# Nanobody mutations at the surface of a four-helix bundle

The starting design was a nanobody modelled with its three CDR loops and adjoining framework lying against the helices of its target, a four-helix bundle protein from Bacteroidota.

Target sequence: MSCIFYTSQIKRAADSVVLNIAEGSTGQTKPVFKQFLGYSLRSAIEVVSCLFIAKKRDYLKQDQFSQLYSDYEILVKMITTLRNSLN

Starting design: EVQLVESGGGLVQPGGSLTLSCAASGFTISTYPVAWYRQAPGKKRELVAGIFPGDITFYMDSVKGRFTISRDNAKNSVYLQMNSLRAEDTAVYYCAALRITYGSYRYWGQGTLVTVSS

The predicted pose of the binder on its target:
């Protein structure tokens, strides 16, 4: 498995995070919006999994890993907070 | 050439108000999730509030009802209106646009200091 595969998978999953939020926010009921936020969370978890694997295989420097991981912790908290606010 | 510039911090008495701004250049801020963070001395950086595309906002429990986030697309800026300020709100405040690709989302700026003191 090459570094190019992990970088491509990370980019696709990251785009899905934003696209699911945008789609869920447009003319949807609260339960449907919550469902799309759930899809967004799964995409964020996929990114985190790829970051750990890429770090373990030395495709990412420690600084790159730490920054991306920290940003994704924040993003997950943002999405979770929004999702919970729709209860 | 992506930039976020925070401004509007200052010294205020308890119960006072401040408006922070986060001005973006090099990209259209309305298409990105934007978050406000703060870091008090000796503490880790914590999430405060944010706004998603479509003007969907959220707030952490510690600021809910006191802080309001908004966006002005004509000025390509996001604002944090802080009311009923308390001593525990004292911190350096940062804004961030979440692009979440390999290091492409890096602008935290210098932050803007908010001091709440009687």
């Amino acid at each position: 498995m090459s570094c190019i595969f992990y970088t491509s998978q990370i980019k696709r999953a990251a785009d899905s995070v934003v696209l699911n939020i945008a789609e869920g926010s447009t003319g949807q009921t609260k339960p449907v919006f919550k469902q799309f936020l759930g899809y967004s969370l799964r995409s964020a978890i996929e990114v985190v999994s790829c970051l750990f694997i890429a770090k373990k295989r030395d495709y990412l420097k420690q600084d790159q890993f730490s920054q991306l991981y920290s940003d994704y912790e924040i993003l997950v908290k943002m999405i979770t907070t929004l999702r919970n606010s729709l209860n | 050439e992506v930039q976020l510039v925070e401004s509007g911090g200052g010294l205020v008495q308890p119960g006072g108000s401040l408006t922070l701004s986060c001005a973006a250049s090099g990209f259209t801020i309305s298409t990105y999730p934007v978050a406000w963070y703060r870091q008090a001395p000796g503490k880790k950086r914590e999430l405060v509030a944010g706004i998603f595309p479509g003007d969907i906002t959220f707030y952490m429990d510690s600021v809910k009802g006191r802080f309001t986030i908004s966006r002005d697309n004509a000025k390509n800026s996001v604002y944090l209106q802080m009311n009923s300020l308390r001593a525990e709100d004292t911190a350096v405040y940062y804004c961030a646009a979440l692009r979440i690709t390999y290091g492409s989302y890096r602008y935290w700026g210098q932050g803007t200091l908010v001091t709440v003191s009687s």

All structures and all judgements of binding were computed rather than measured. Numbering is sequential along each chain and follows no antibody scheme.

Target Met78 was central to the site, surrounded by binder Ala35, Leu47, Phe52, Phe58 and Leu98. CDR2 also covered target Ile21, Phe33 and Leu82, while CDR3 reached target Gln67, Tyr72 and Leu75. Each variant was made from, and compared with, the best design so far, the incumbent.

## 1. F52L and Y102T

Binder Phe52 in CDR2 contacted target Ile21, Met78, Ile79 and Leu82, and Tyr102 in CDR3 contacted target Lys11, Leu60 and Leu68. F52L with Y102T gave a worse predicted binder. No reliable pose emerged. Both smaller side chains may have given up packing, but their effects could not be separated.

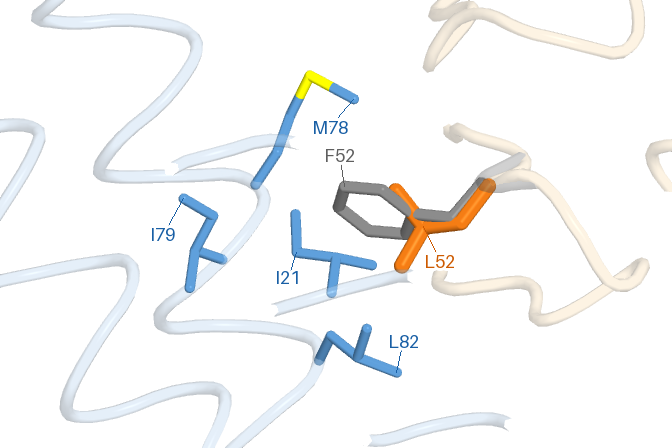
F52L, overlaid on the earlier pose near target Ile21, Met78, Ile79 and Leu82, with the old side chain gray, the new orange and target residues blue. These views use one predicted model apiece and draw its polar contacts as dashes; some don't hold up in repeat predictions, and the text doesn't count them.

## 2. A96F

This variant examined A96F, at a CDR3 alanine with no consistent target contact. Predicted binding was enhanced, and the variant became the incumbent. Phe96 rested against target Ile74, suggesting that the ring reached a hydrophobic surface that alanine could not. Among other adjustments, binder Leu98 exchanged target Met78 for Asp71, and binder Ser104 gained a backbone hydrogen bond to target Gln67.

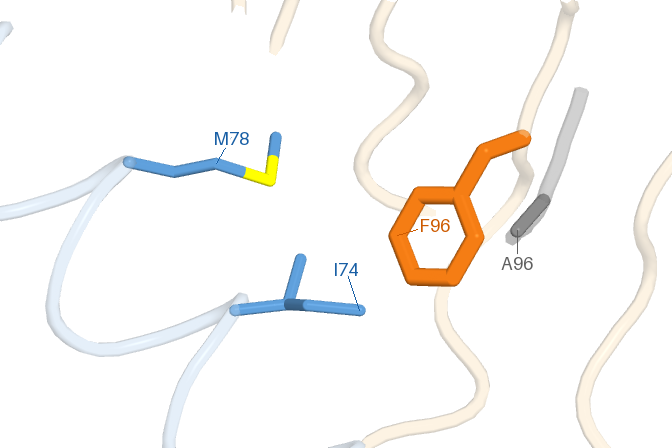
A96F beside target Ile74 and Met78.

## 3. F58Y

F58Y added a hydroxyl to a CDR2 ring that lay against target Met78, Thr81 and Leu82. Predicted affinity was greatly reduced. The binder could not be placed reliably, possibly because the site offered the hydroxyl neither room nor a suitable hydrogen-bond partner.

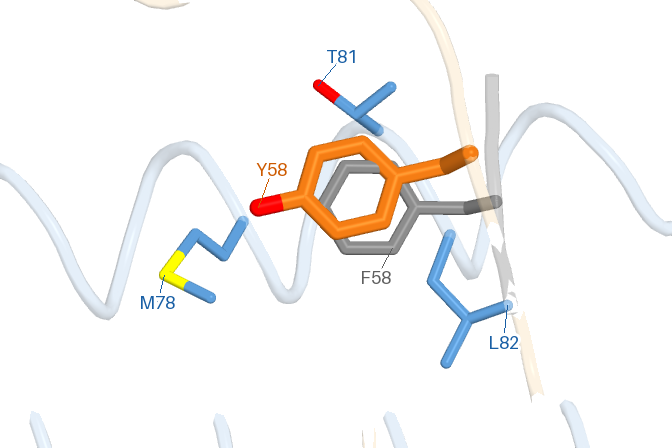
F58Y beside target Met78, Thr81 and Leu82.

## 4. R106L

Arg106 in CDR3 formed a hydrogen bond to target Ser70 and a salt bridge with target Asp71. Per the model, R106L probably lowered affinity. The resulting pose was uncertain, but leucine can make neither polar interaction, which may explain the decline.

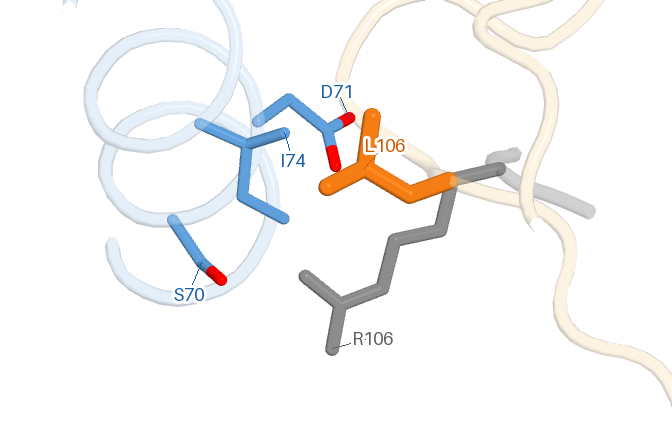
R106L, overlaid on the earlier pose near target Ser70, Asp71 and Ile74.

## 5. T57I and R106S

Thr57 in CDR2 only grazed target Leu82, while binder Arg106 engaged target Ser70 and Asp71. Under T57I and R106S, modelled binding improved, and both were carried forward. Ile57 remained peripheral, and Ser106 hydrogen-bonded to target Asp71, although binder Ile100 and Ser104 lost their backbone hydrogen bonds to the target. The salt bridge thus appeared dispensable, but the contacts did not explain the gain.

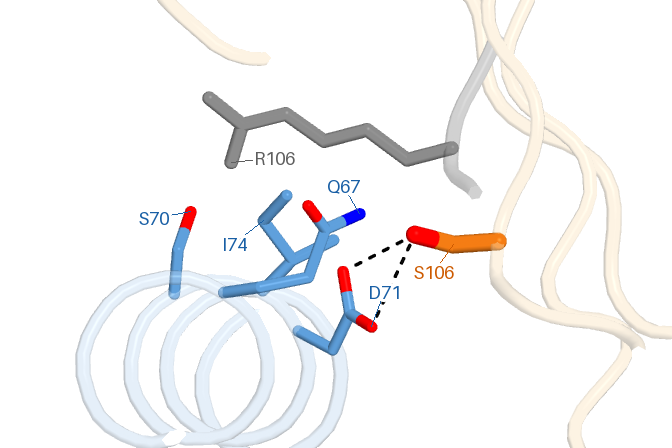
R106S among target Gln67, Ser70, Asp71 and Ile74.

## 6. F96A and I100V

In CDR3, Phe96 covered target Ile74, and Ile100 brushed target Ala14 and Tyr72. Introducing F96A and I100V brought a decline in predicted binding. Val100 met target Val17, Val18 and Leu75 and made a backbone hydrogen bond to target Tyr72, but Ala96 made no lasting contact. Losing the ring may have outweighed those gains.

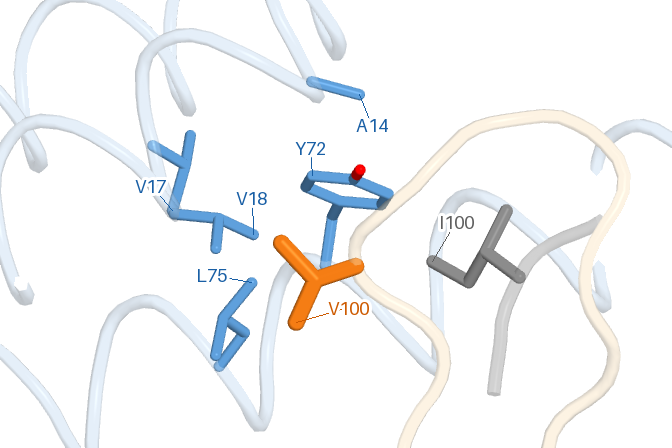
I100V near target Val17, Val18, Tyr72 and Leu75, with the old binder overlaid on the new pose.

## 7. P33F and F58Y

Pro33 in CDR1 lightly touched target Met78, and binder Phe58 sat against target Met78, Thr81 and Leu82. P33F with F58Y yielded a far worse predicted binder. There was no dependable pose. Since F58Y alone had been similarly damaging, the result said little about Phe33.

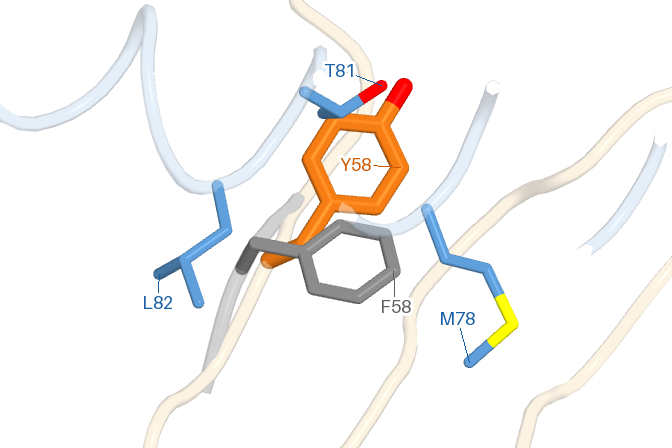
F58Y, overlaid on the earlier pose near target Met78, Thr81 and Leu82.

## 8. F96R and I100V

Here F96R replaced the binder's ring on target Ile74, and I100V shortened the side chain skimming target Ala14 and Tyr72. Computed binding was diminished. In a shifted pose, Arg96 formed a salt bridge with target Asp71, Val100 engaged target Val18, Tyr72 and Leu75, and binder Phe58 lost target Leu82. The new charge pair apparently did not compensate for the lost packing.

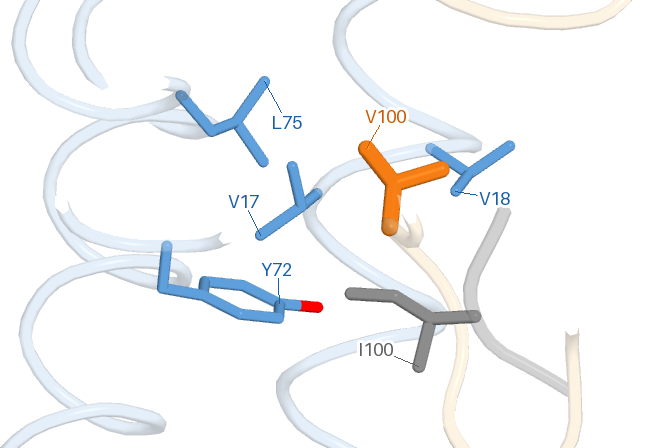
I100V near target Val17, Val18, Tyr72 and Leu75, with the old binder overlaid on the new pose.

## 9. F58Y

F58Y was made alone in the current incumbent, where Phe58 still contacted target Met78, Thr81 and Leu82. Expected affinity was sharply reduced. Again no convincing pose formed, consistent with a hydroxyl being unwelcome on this largely nonpolar patch.

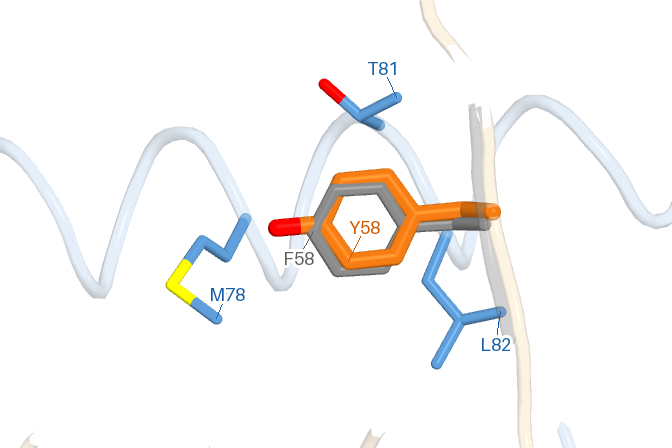
F58Y with target Met78, Thr81 and Leu82.

## 10. F52N

Binder Phe52 spanned target Ile21, Met78, Ile79 and Leu82. According to the model, F52N probably lowered affinity by a wide margin. The pose was unresolved, but a small polar amide is presumably a poor substitute for an aromatic ring in this hydrophobic cluster.

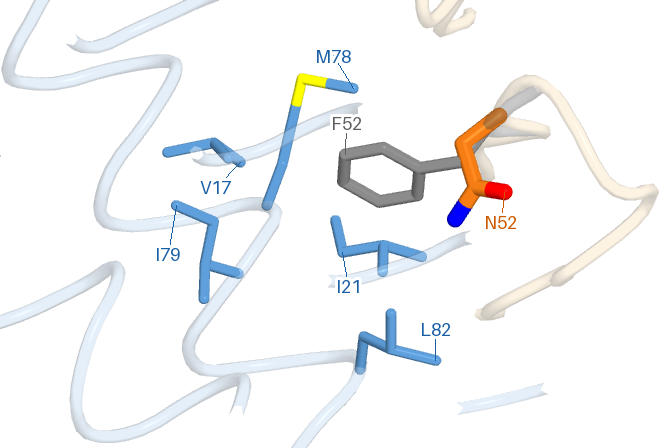
F52N, overlaid on the earlier pose near target Ile21, Met78, Ile79 and Leu82.

## 11. F58Y and S106L

Binder Phe58 rested on target Met78, Thr81 and Leu82, and binder Ser106 hydrogen-bonded to target Asp71. Predicted binding under F58Y and S106L was severely impaired. New contacts could not be assigned. Leucine cannot keep a side-chain hydrogen bond, although Tyr58 alone could have accounted for the result.

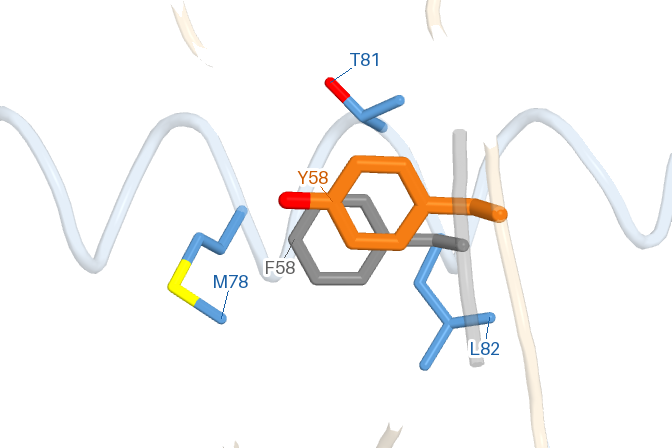
F58Y next to target Met78, Thr81 and Leu82.

## 12. I56S and Y59L

In CDR2, Ile56 contacted target Ser25, Phe33 and Leu82, while Tyr59 just reached target Thr81. Introducing I56S and Y59L produced little shift in predicted binding, and neither was kept. Ser56 still met target Phe33 and Leu82, and Leu59 had no consistent partner. Both positions seemed tolerant, though opposing effects may have cancelled.

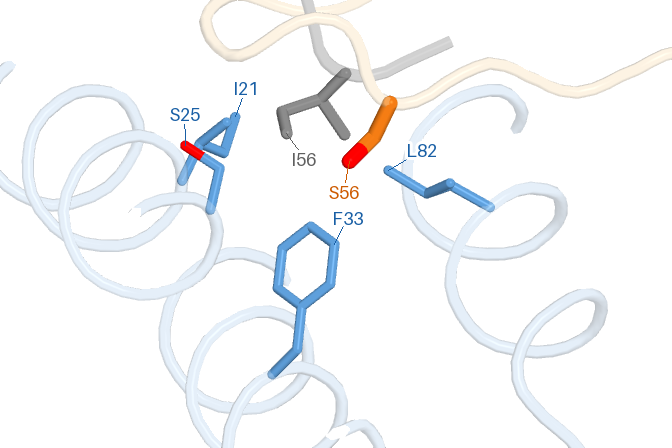
I56S among target Ile21, Ser25, Phe33 and Leu82.

## 13. P33S and Y105S

Binder Pro33 and Tyr105 made only glancing contact with target Met78 and Gln67, respectively. P33S with Y105S gave a far better predicted binder, which became the incumbent. Ser33 still grazed target Met78 and Ser105 had no stable contact, but binder Ile100 now packed against target Val17 and Tyr72. The serines may have let the loops settle more favorably, though neither could be credited individually.

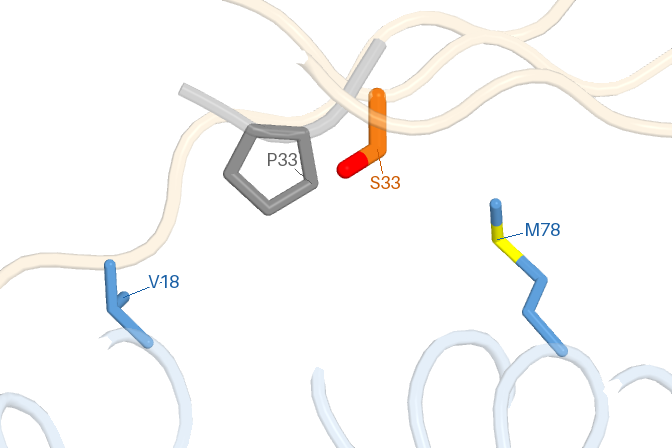
P33S near target Val18 and Met78.

## 14. S33N and F52I

This variant examined S33N, at the edge of target Met78, with F52I, at the ring covering target Ile21, Met78, Ile79 and Leu82. Modelled binding was greatly diminished. Asn33 only brushed target Leu75 and Met78, and Ile52 retained just a faint contact with target Ile21. Hydrophobicity without the ring's reach seemed insufficient, although Asn33 may have contributed.

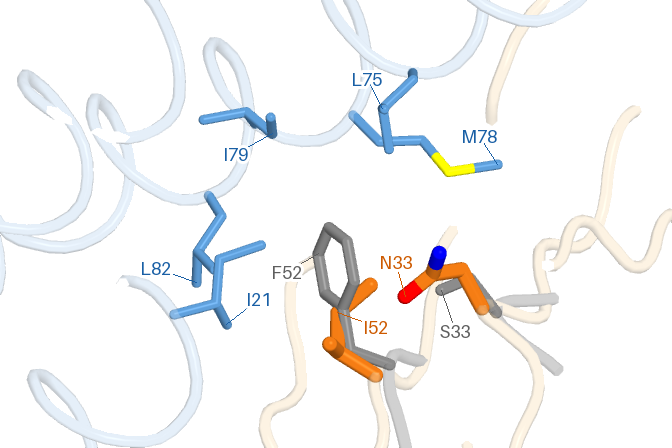
F52I and S33N among target Ile21, Leu75, Met78, Ile79 and Leu82.

## 15. I100V

Binder Ile100 now contacted target Val17, Val18, Tyr72 and Leu75. Predicted affinity after I100V was essentially unchanged, and the incumbent stayed. Val100 met target Ala14, Tyr72 and Leu75, suggesting that either branched side chain suited this patch. That pointed to the loss of Phe96 as the likelier cause of the declines in variants 6 and 8, albeit in a different background.

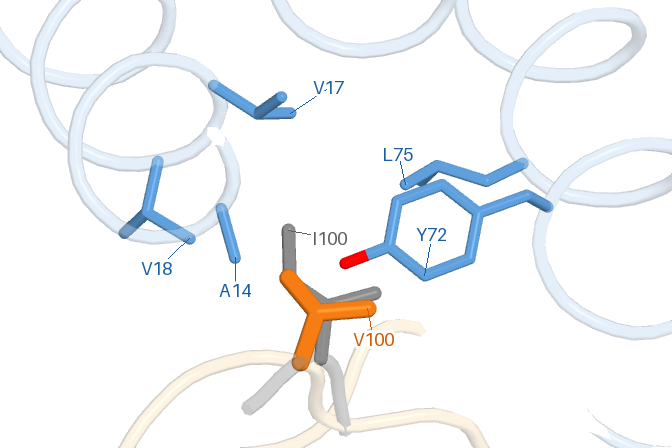
I100V among target Ala14, Val17, Val18, Tyr72 and Leu75.

## 16. I56L and S104G

Binder Ile56 lay against target Ser25, Phe33 and Leu82, and binder Ser104 skimmed target Leu68 and Asp71. Per the model, I56L with S104G probably did little to alter affinity, and neither was retained. Leu56 kept target Ser25 and Phe33, Gly104 remained marginal, and binder Ile100 lost target Tyr72. These modest packing losses appeared tolerable.

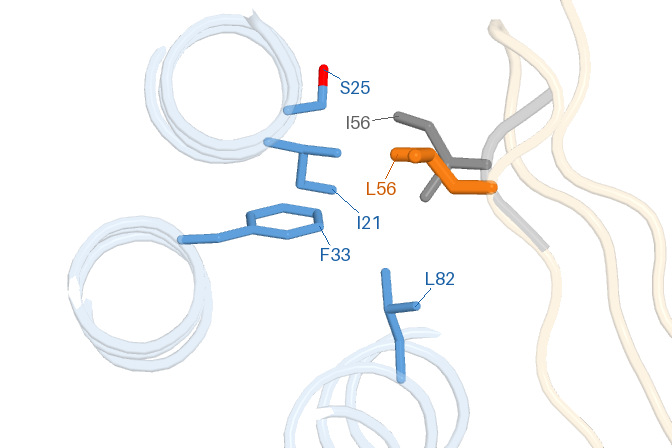
I56L among target Ile21, Ser25, Phe33 and Leu82.

## Final design and target preferences

The best design was variant 13, carrying P33S, T57I, A96F, Y105S and R106S. Its interface was confidently modelled, and it was predicted to bind far better than the starting design.

Final design: EVQLVESGGGLVQPGGSLTLSCAASGFTISTYSVAWYRQAPGKKRELVAGIFPGDIIFYMDSVKGRFTISRDNAKNSVYLQMNSLRAEDTAVYYCFALRITYGSSSYWGQGTLVTVSS

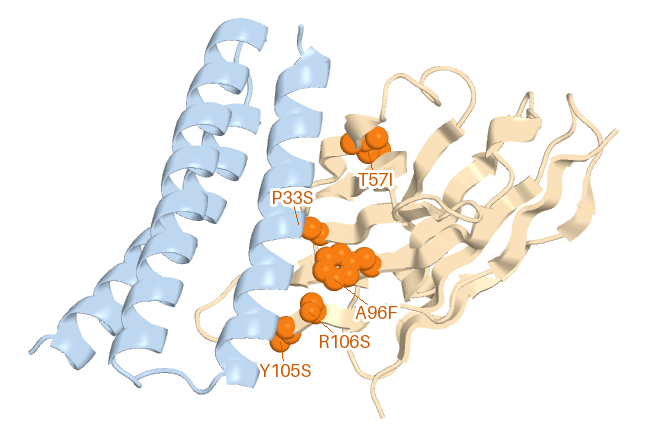
The final complex, with the target pale blue, the binder pale orange and side chains that differ from the start as orange spheres.

The predictions favored a hydrophobic interface carried by three binder phenylalanines: Phe52 on target Ile21, Met78, Ile79 and Leu82; Phe58 on target Met78, Thr81 and Leu82; and Phe96 on target Ile74. Binder position 100 accepted isoleucine or valine against target Tyr72 and Leu75, and position 56 appeared permissive. A polar residue at binder position 106 seemed to suit target Asp71 without needing a charge, and serines at binder positions 33 and 105 were favored as a pair.

The changes to avoid in the binder, on these predictions, were tyrosine at 58, smaller nonaromatic residues at 52, leucine at 106 and, probably, alanine or arginine at 96.